User: The target is a Wadjet anti-phage system protein with a JetD domain, from Micrococcaceae.

Target sequence: MSCGSEGRLIGKGGKTPASFPWIRDAPVLVYWGDMDCDGYEILDGYRADFGRDIESILMGPEAYEAYEVFGTELDQTGRVLQPGKPRPVETLRAEERMVYLRLLDPQHTGHRRVEQERIPLARALEKVELVRRRLDRCEIFGP

Starting binder: MKKPKIVFFFEFYGSSGSRYVVAIAINDDSVEIPPPTEEDLKEFKKNPKARKRAKEFVKGLKQ

Co-folded model of the target and the binder:
């Protein structure tokens, strides 16, 4: 049926989402990454690459509290996930930064990685639908 | 393809640790998805869980 049933795979071969005009020029960008230090640093990097804000879903404190139980303590090589060194992450919203800083805290006792793949897909679909509804309300006010 | 109103993108990691990003175009009344390239299909074969998740997400958005 549709060739695009899986979406477009990007980010391989040195290309970034910002290099694709249909992505770069879209009125709204929505990102869903892992709740780990790298995920927030990547989000910050995307906002810098695009030169604009990006909506994140399921990367705030509410999602972390709800889904931390599905988290992991070990990386893919079996080593304990370390907090890492803080980065400036200047573009993070307050709620994103709250989780990022918690994961960097050496005293933090929860899981340092909650992979987005471990969160029920229905929750992400709900969040994307809320974003769509906000766009409809904004169109009412016009330029 | 219509110009999308929303582009949703998410990441997954392949068996070699490589990071991949899947992007989905969304508009007012439908989900329109750019066709995968040959390279995309090769990488999806290496990552069947990611492929399955992308298909499920697209299917859910269309309903």
């Amino acid at each position: 049926m549709s060739c695009g049933s899986e979406g477009r795979l990007i980010g391989k071969g040195g290309k970034t989402p910002a290099s694709f005009p249909w992505i770069r020029d879209a009125p709204v960008l929505v990102y869903w990454g892992d709740m780990d230090c790298d995920g927030y640093e990547i989000l910050d990097g995307y906002r810098a690459d695009f030169g604009r804000d990006i909506e994140s879903i399921l990367m705030g404190p509410e999602a972390y509290e709800a889904y931390e139980v599905f988290g992991t303590e070990l990386d893919q090589t079996g080593r304990v996930l370390q907090p890492g060194k803080p980065r400036p992450v200047e573009t993070l919203r307050a709620e994103e930064r709250m989780v990022y800083l918690r994961l960097l805290d050496p005293q933090h006792t929860g899981h340092r990685r909650v992979e987005q793949e471990r969160i029920p897909l229905a929750r992400a679909l709900e969040k994307v639908e809320l974003v769509r509804r906000r766009l409809d309300r904004c169109e009412i006010f016009g330029p | 393809m219509k110009k999308p109103k929303i582009v949703f993108f998410f990441e997954f990691y392949g068996s070699s640790g490589s990071r991949y990003v899947v992007a989905i175009a969304i508009n007012d009344d439908s989900v329109e998805i750019p066709p995968p390239t040959e390279e995309d299909l090769k990488e999806f074969k290496k990552n069947p869980k990611a492929r399955k998740r992308a298909k499920e997400f697209v299917k859910g958005l269309k309903q």

How does this 63-residue minibinder sit?

Advisor: All structures and binding effects here are predictions, as none of these binders has been made or tested. The binder's first strand pairs with a target strand through backbone hydrogen bonds at target Val28, Val30 and Trp32. Its second strand runs along the target's N-terminal stretch, while its second helix lies against target Leu121 and Leu125.

User: What happens with p.Phe9Pro and p.Glu11Gln, both in the first strand?

Advisor: The modelled interface deteriorates sharply. Binder Phe9 pairs with the backbone of target Val30 and Trp32, and binder Glu11 hydrogen-bonds to target Tyr31. Proline lacks an amide hydrogen and probably disrupts the pairing, but the variant cannot be placed reliably, and neither substitution is isolated. The starting design remains the current lead.

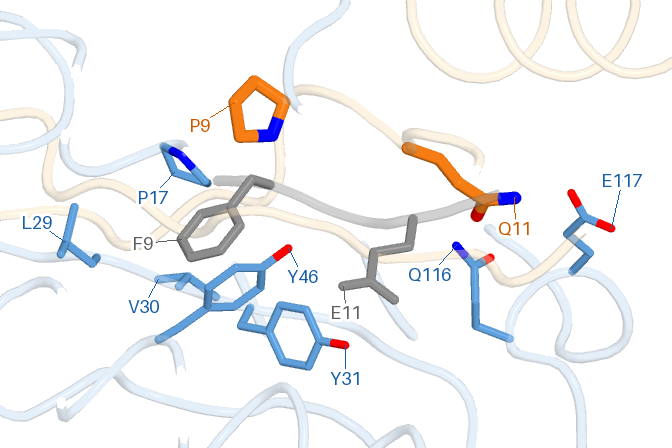
Substitutions p.Phe9Pro and p.Glu11Gln, overlaid on the earlier pose near target Val30, Tyr31 and Gln116, with old side chains gray, new ones orange and target residues blue. Each close-up shows one of several predicted models, with close polar atoms joined by dashes; the text counts only contacts that most of the models share.

User: And p.Phe9Pro with p.Val58Ala?

Advisor: Again the modelled interface deteriorates, and no dependable pose emerges. Alanine shortens binder Val58, which touches target Ser5 from the second helix. The recurring proline is the likelier cause, though it is never tried alone. Both are dropped.

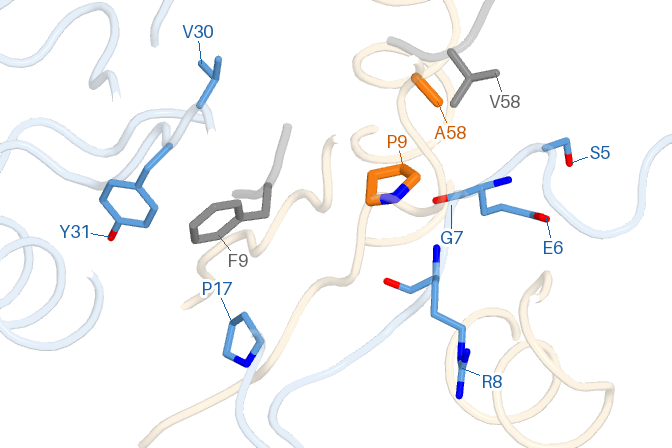
Substitutions p.Phe9Pro and p.Val58Ala, overlaid on the earlier pose near target Ser5, Val30 and Tyr31.

User: What about p.Val21Ser in the second strand with p.Phe57Trp in the second helix?

Advisor: With these, the modelled interface deteriorates. In the current lead, binder Val21 pairs with target Ile10, and binder Phe57 rests against target Leu121, Ala124 and Leu125. Serine may weaken the strand, or tryptophan may crowd the helix; the pose is too uncertain to tell. Neither is kept.

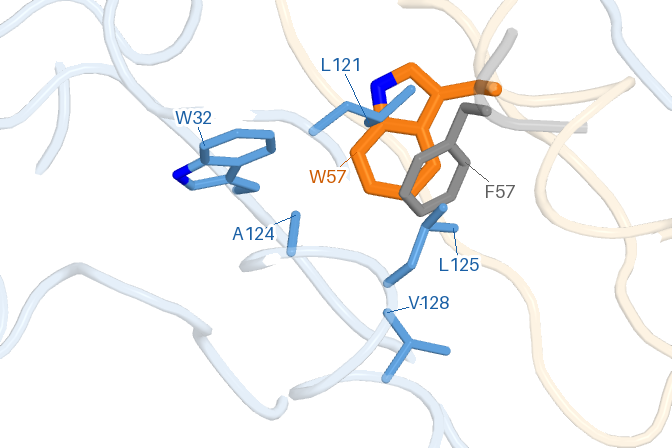
Substitution p.Phe57Trp beside target Leu121, Ala124 and Leu125.

User: How do p.Phe10Glu and p.Arg19Met fare?

Advisor: The modelled interface deteriorates severely, leaving no trustworthy placement. Binder Phe10 lies against target Trp32, where a charge may be unwelcome. Methionine also cannot reproduce the hydrogen bond from binder Arg19, in the second strand, to target Tyr46. Either could be responsible, and the current lead stands.

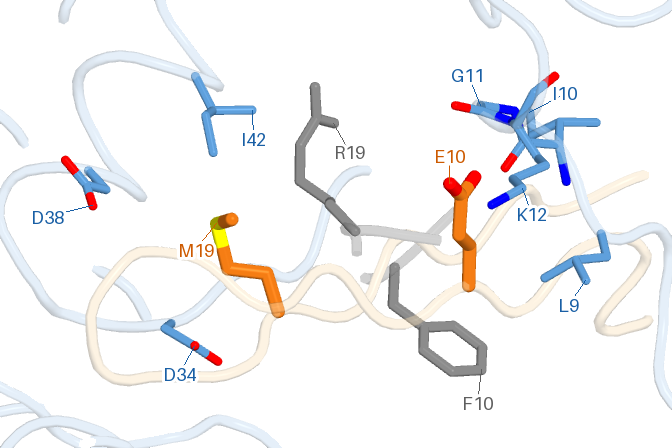
Substitutions p.Arg19Met and p.Phe10Glu, overlaid on the earlier pose near target Asp34, Asp38 and Ile42.

User: What does p.Phe9Leu with p.Tyr20Met do?

Advisor: The modelled interface is essentially unchanged. Binder Leu9 preserves the strand pairing and still meets target Pro17, Tyr31 and Tyr46, though it loses packing with Val30 and Ile54. Binder Met20, in the second strand, retains target Leu9 but loses Lys12. The pair seems tolerated, but is not carried forward.

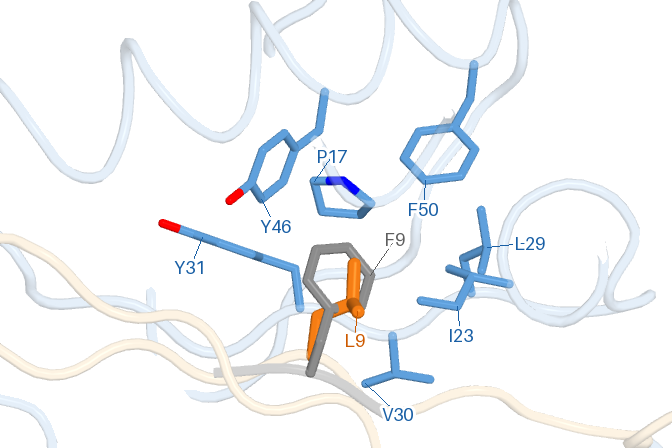
Substitution p.Phe9Leu among target Pro17, Tyr31 and Tyr46.

User: And p.Phe57Leu alone?

Advisor: The modelled interface improves, making this the current lead. Of the phenylalanine's three target partners, leucine keeps only Leu121, but binder Leu61 gains a backbone hydrogen bond to target Arg132. A smaller hydrophobic side chain may let the helix settle better, which would also fit the earlier result with tryptophan.

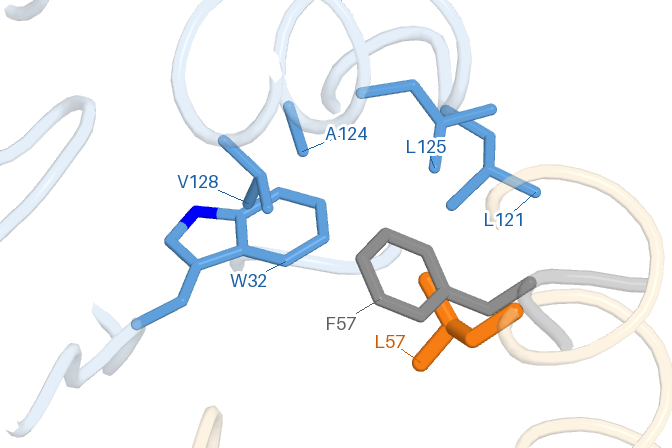
Substitution p.Phe57Leu beside target Leu121, Ala124 and Leu125.

User: What comes of p.Arg19Lys with p.Glu38Lys?

Advisor: Here the modelled interface improves, and both join the current lead. Binder Lys19 gives up arginine's hydrogen bond to target Tyr46 but forms salt bridges with Asp34 and Asp36, despite the nearby positive Arg113. Binder position 38, in the first helix, has no lasting target contact either way. The salt bridges are a plausible explanation, but the two effects are not separated.

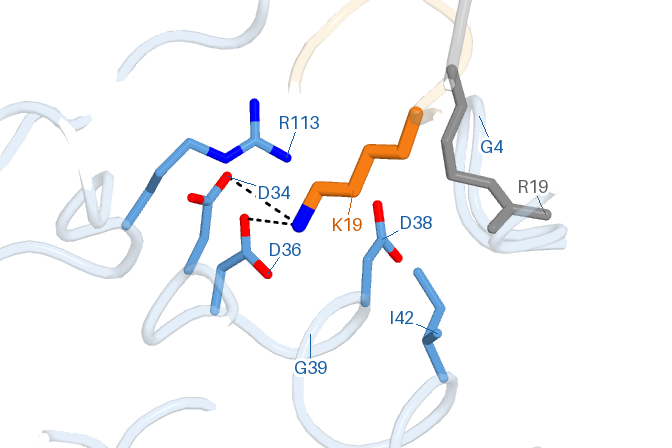
Substitution p.Arg19Lys near target Asp34, Asp36 and Arg113.

User: What about p.Asp28Ser, in a loop, with p.Leu61Lys near the C-terminus?

Advisor: The modelled interface deteriorates sharply. Serine removes a like-charge pairing with target Asp136 and only grazes Gly4. Binder Leu61 covers target Leu125 and Val128 and bonds through its backbone to Arg132, whereas lysine holds none of these. Losing that hydrophobic anchor probably outweighs any charge relief. The pair is discarded.

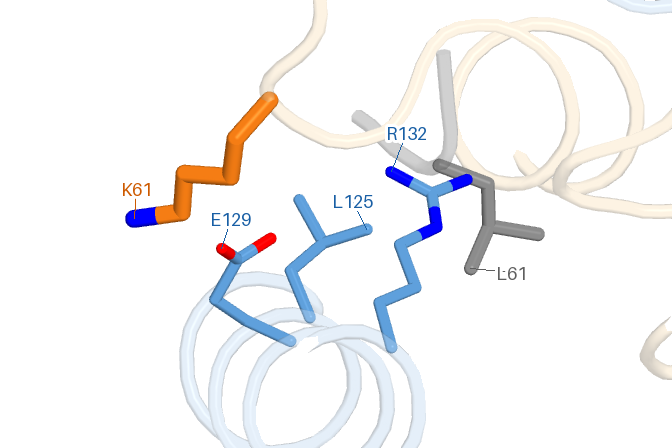
Substitution p.Leu61Lys near target Leu125 and Arg132, with the old binder overlaid on the new pose.

User: How does p.Arg53Asn, in the second helix, turn out?

Advisor: On this step the modelled interface deteriorates. Binder Arg53 lies against target Trp32 and Glu117 and hydrogen-bonds to Gln116, including its backbone. Asparagine merely brushes target Glu117 and Leu121, apparently too short to make those bonds. Arginine stays.

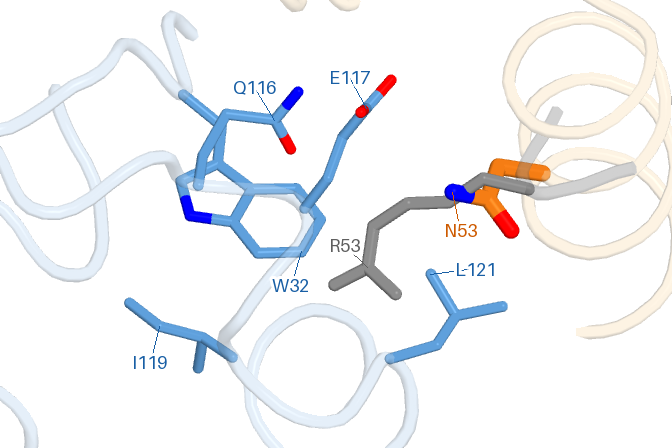
Substitution p.Arg53Asn near target Trp32, Gln116 and Glu117.

User: And p.Val7Met, in the first strand?

Advisor: The modelled interface deteriorates, so valine stays. Methionine keeps the same backbone bonds and the same target neighbours, Trp22, Ile23, Ala26 and Leu29, so local contacts do not explain the result. Losses elsewhere, including the salt bridge from binder Asp40 to target Arg8, suggest that the longer side chain may shift the binder.

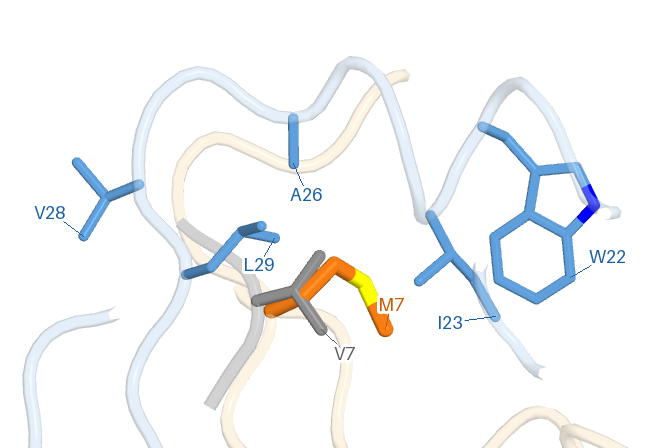
Substitution p.Val7Met among target Trp22, Ile23, Ala26 and Leu29.

User: What happens with p.Tyr13Asn and p.Ala23Leu?

Advisor: Together they improve the modelled interface and enter the current lead. In the first strand, binder Asn13 trades tyrosine's contacts with target Gln76 and Arg113 for a hydrogen bond to Asp34. In the second, binder Ala23 scarcely reaches target Trp22 and Ile23, while leucine nestles against both and against Leu9. Either the new bond or the fuller hydrophobic packing could account for the gain.

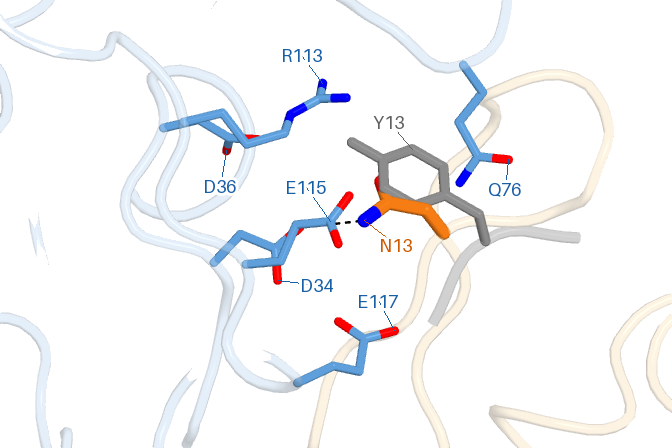
Substitution p.Tyr13Asn near target Asp34, Gln76 and Arg113.

User: What about p.Phe9Met with p.Lys49Arg?

Advisor: The modelled interface deteriorates greatly, and the binder adopts a different pose. Binder Phe9 sits among target Pro17, Ile23, Leu29, Tyr31, Tyr46 and Phe50; methionine loses that pocket and the strand pairing, only grazing target Arg8 and Gln116. Binder Arg49, in the second helix, gains a salt bridge to target Glu117. Since leucine seemed tolerated at position 9, methionine's shape or flexibility may be the trouble. This variant is dropped.

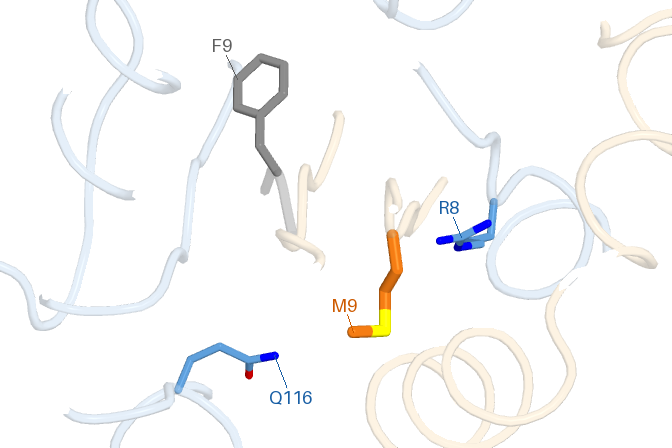
Substitution p.Phe9Met near target Arg8 and Gln116, with the old binder overlaid on the new pose.

User: And p.Lys19Arg with p.Tyr20Gly?

Advisor: A large deterioration of the modelled interface follows, with another change of pose. Binder Arg19 forms a salt bridge with target Asp38 instead of Asp34 and Asp36. Glycine loses tyrosine's packing with target Arg8 and Ile10, and its backbone bonds to Asp34. The starting design accommodates arginine, so glycine loosening the second strand is the likelier cause. Neither is retained.

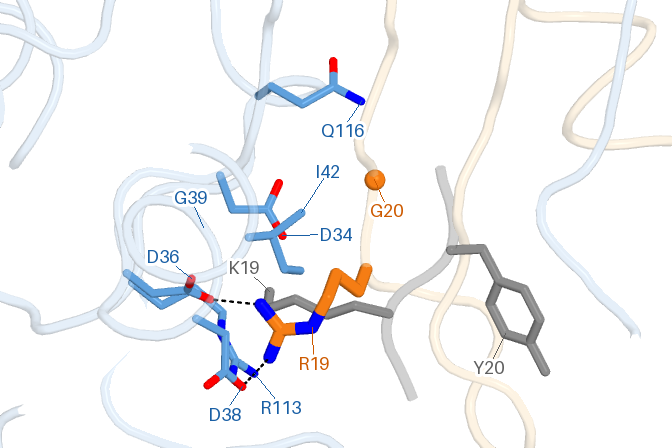
Substitutions p.Lys19Arg and p.Tyr20Gly near target Asp34, Asp36 and Asp38.

User: What does p.Asp40Trp do in the first helix?

Advisor: The modelled interface holds about level. Tryptophan keeps contact with target Ile10 but forfeits aspartate's salt bridge to Arg8 and hydrogen bond to the Gly11 backbone. Those bonds appear dispensable, and the added bulk brings no clear benefit. Aspartate stays.

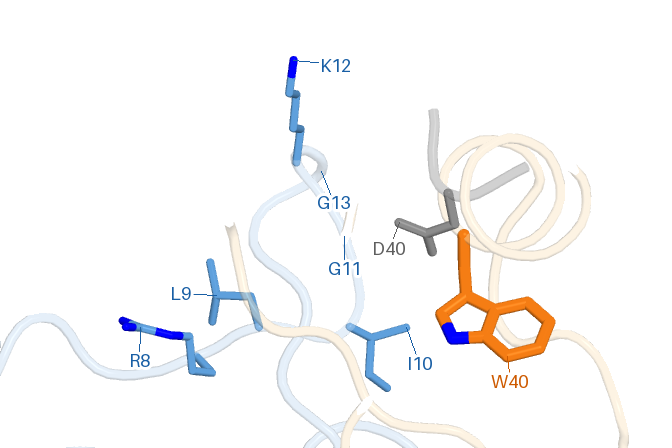
Substitution p.Asp40Trp near target Arg8, Ile10 and Gly11.

User: How about p.Phe10Leu with p.Lys49Arg?

Advisor: The modelled interface improves, and both pass into the current lead. By now binder Phe10 touches only target Gln116; leucine reaches Trp32 as well. Binder Lys49 has no stable partner, whereas arginine forms a salt bridge with target Glu115, though near the positive Arg118. The credit cannot be divided, but the result further implicates methionine in the earlier step containing Arg49.

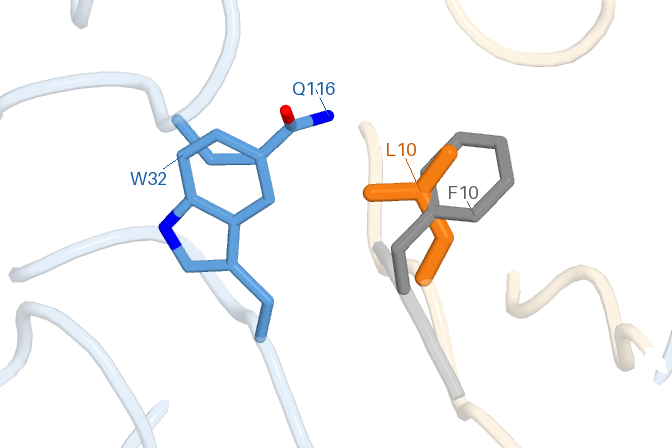
Substitution p.Phe10Leu beside target Trp32 and Gln116.

User: And p.Pro34Glu, in the third strand?

Advisor: This improves the modelled interface and is kept. Binder Pro34 touches target Lys12, while glutamate lies against Trp22, and several second-strand contacts with target Arg8 disappear. Glutamate makes no salt bridge, and the contacts offer no clear reason for the gain.

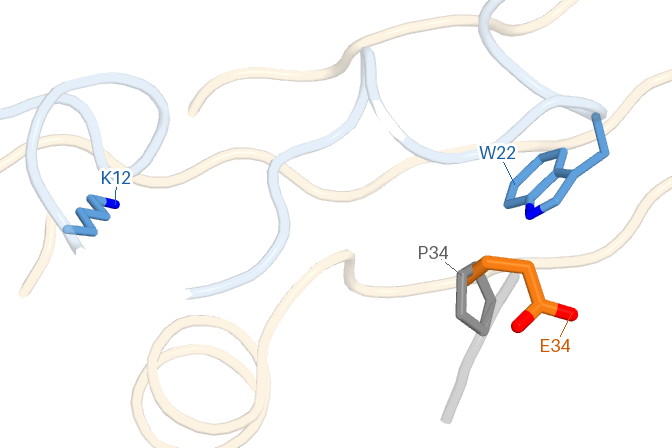
Substitution p.Pro34Glu near target Lys12 and Trp22.

User: Which design comes out best overall?

Advisor: The current lead does, with a confidently modelled interface that is far better than the starting one. It carries p.Phe10Leu, p.Tyr13Asn, p.Arg19Lys, p.Ala23Leu, p.Pro34Glu, p.Glu38Lys, p.Lys49Arg and p.Phe57Leu.

Final binder: MKKPKIVFFLEFNGSSGSKYVVLIAINDDSVEIEPPTKEDLKEFKKNPRARKRAKELVKGLKQ

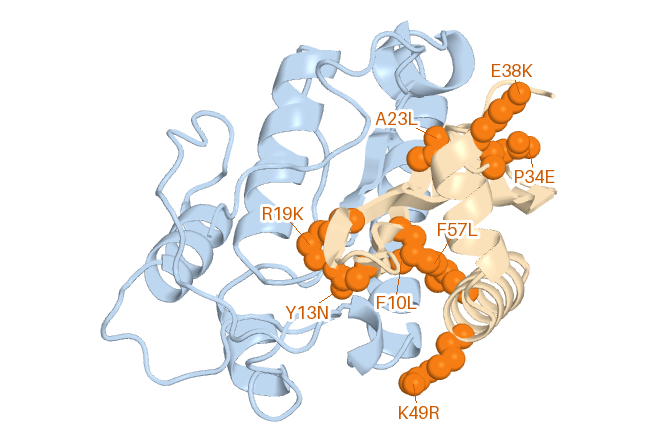
The whole final complex, with the target pale blue, the binder pale orange and side chains that differ from the start as orange spheres.

User: So what does this target want from a binder?

Advisor: The predictions favor a first strand that pairs with target Val28, Val30 and Trp32 and presents hydrophobic side chains. Binder Ile6 and Phe8 stay throughout, valine beats methionine at position 7, phenylalanine fills the pocket at 9, and leucine suits 10. Binder Leu23 extends this packing over target Trp22 and Ile23.

At the acidic target loop holding Asp34 and Asp36, they favor binder Lys19 and a hydrogen-bonding Asn13, although each arrives with another substitution. In the second helix, they favor the long reach of Arg53 toward target Gln116, with leucines at 57 and 61 against target Leu121, Leu125 and Val128. Glutamate is preferred to proline at binder position 34, for unclear reasons.

They argue against methionine at binder position 7 and a short side chain at 53. Less certainly, since these come from paired substitutions, they disfavor proline or methionine at 9, glycine at 20, serine at 21, tryptophan at 57, and charges at the hydrophobic positions 10 and 61.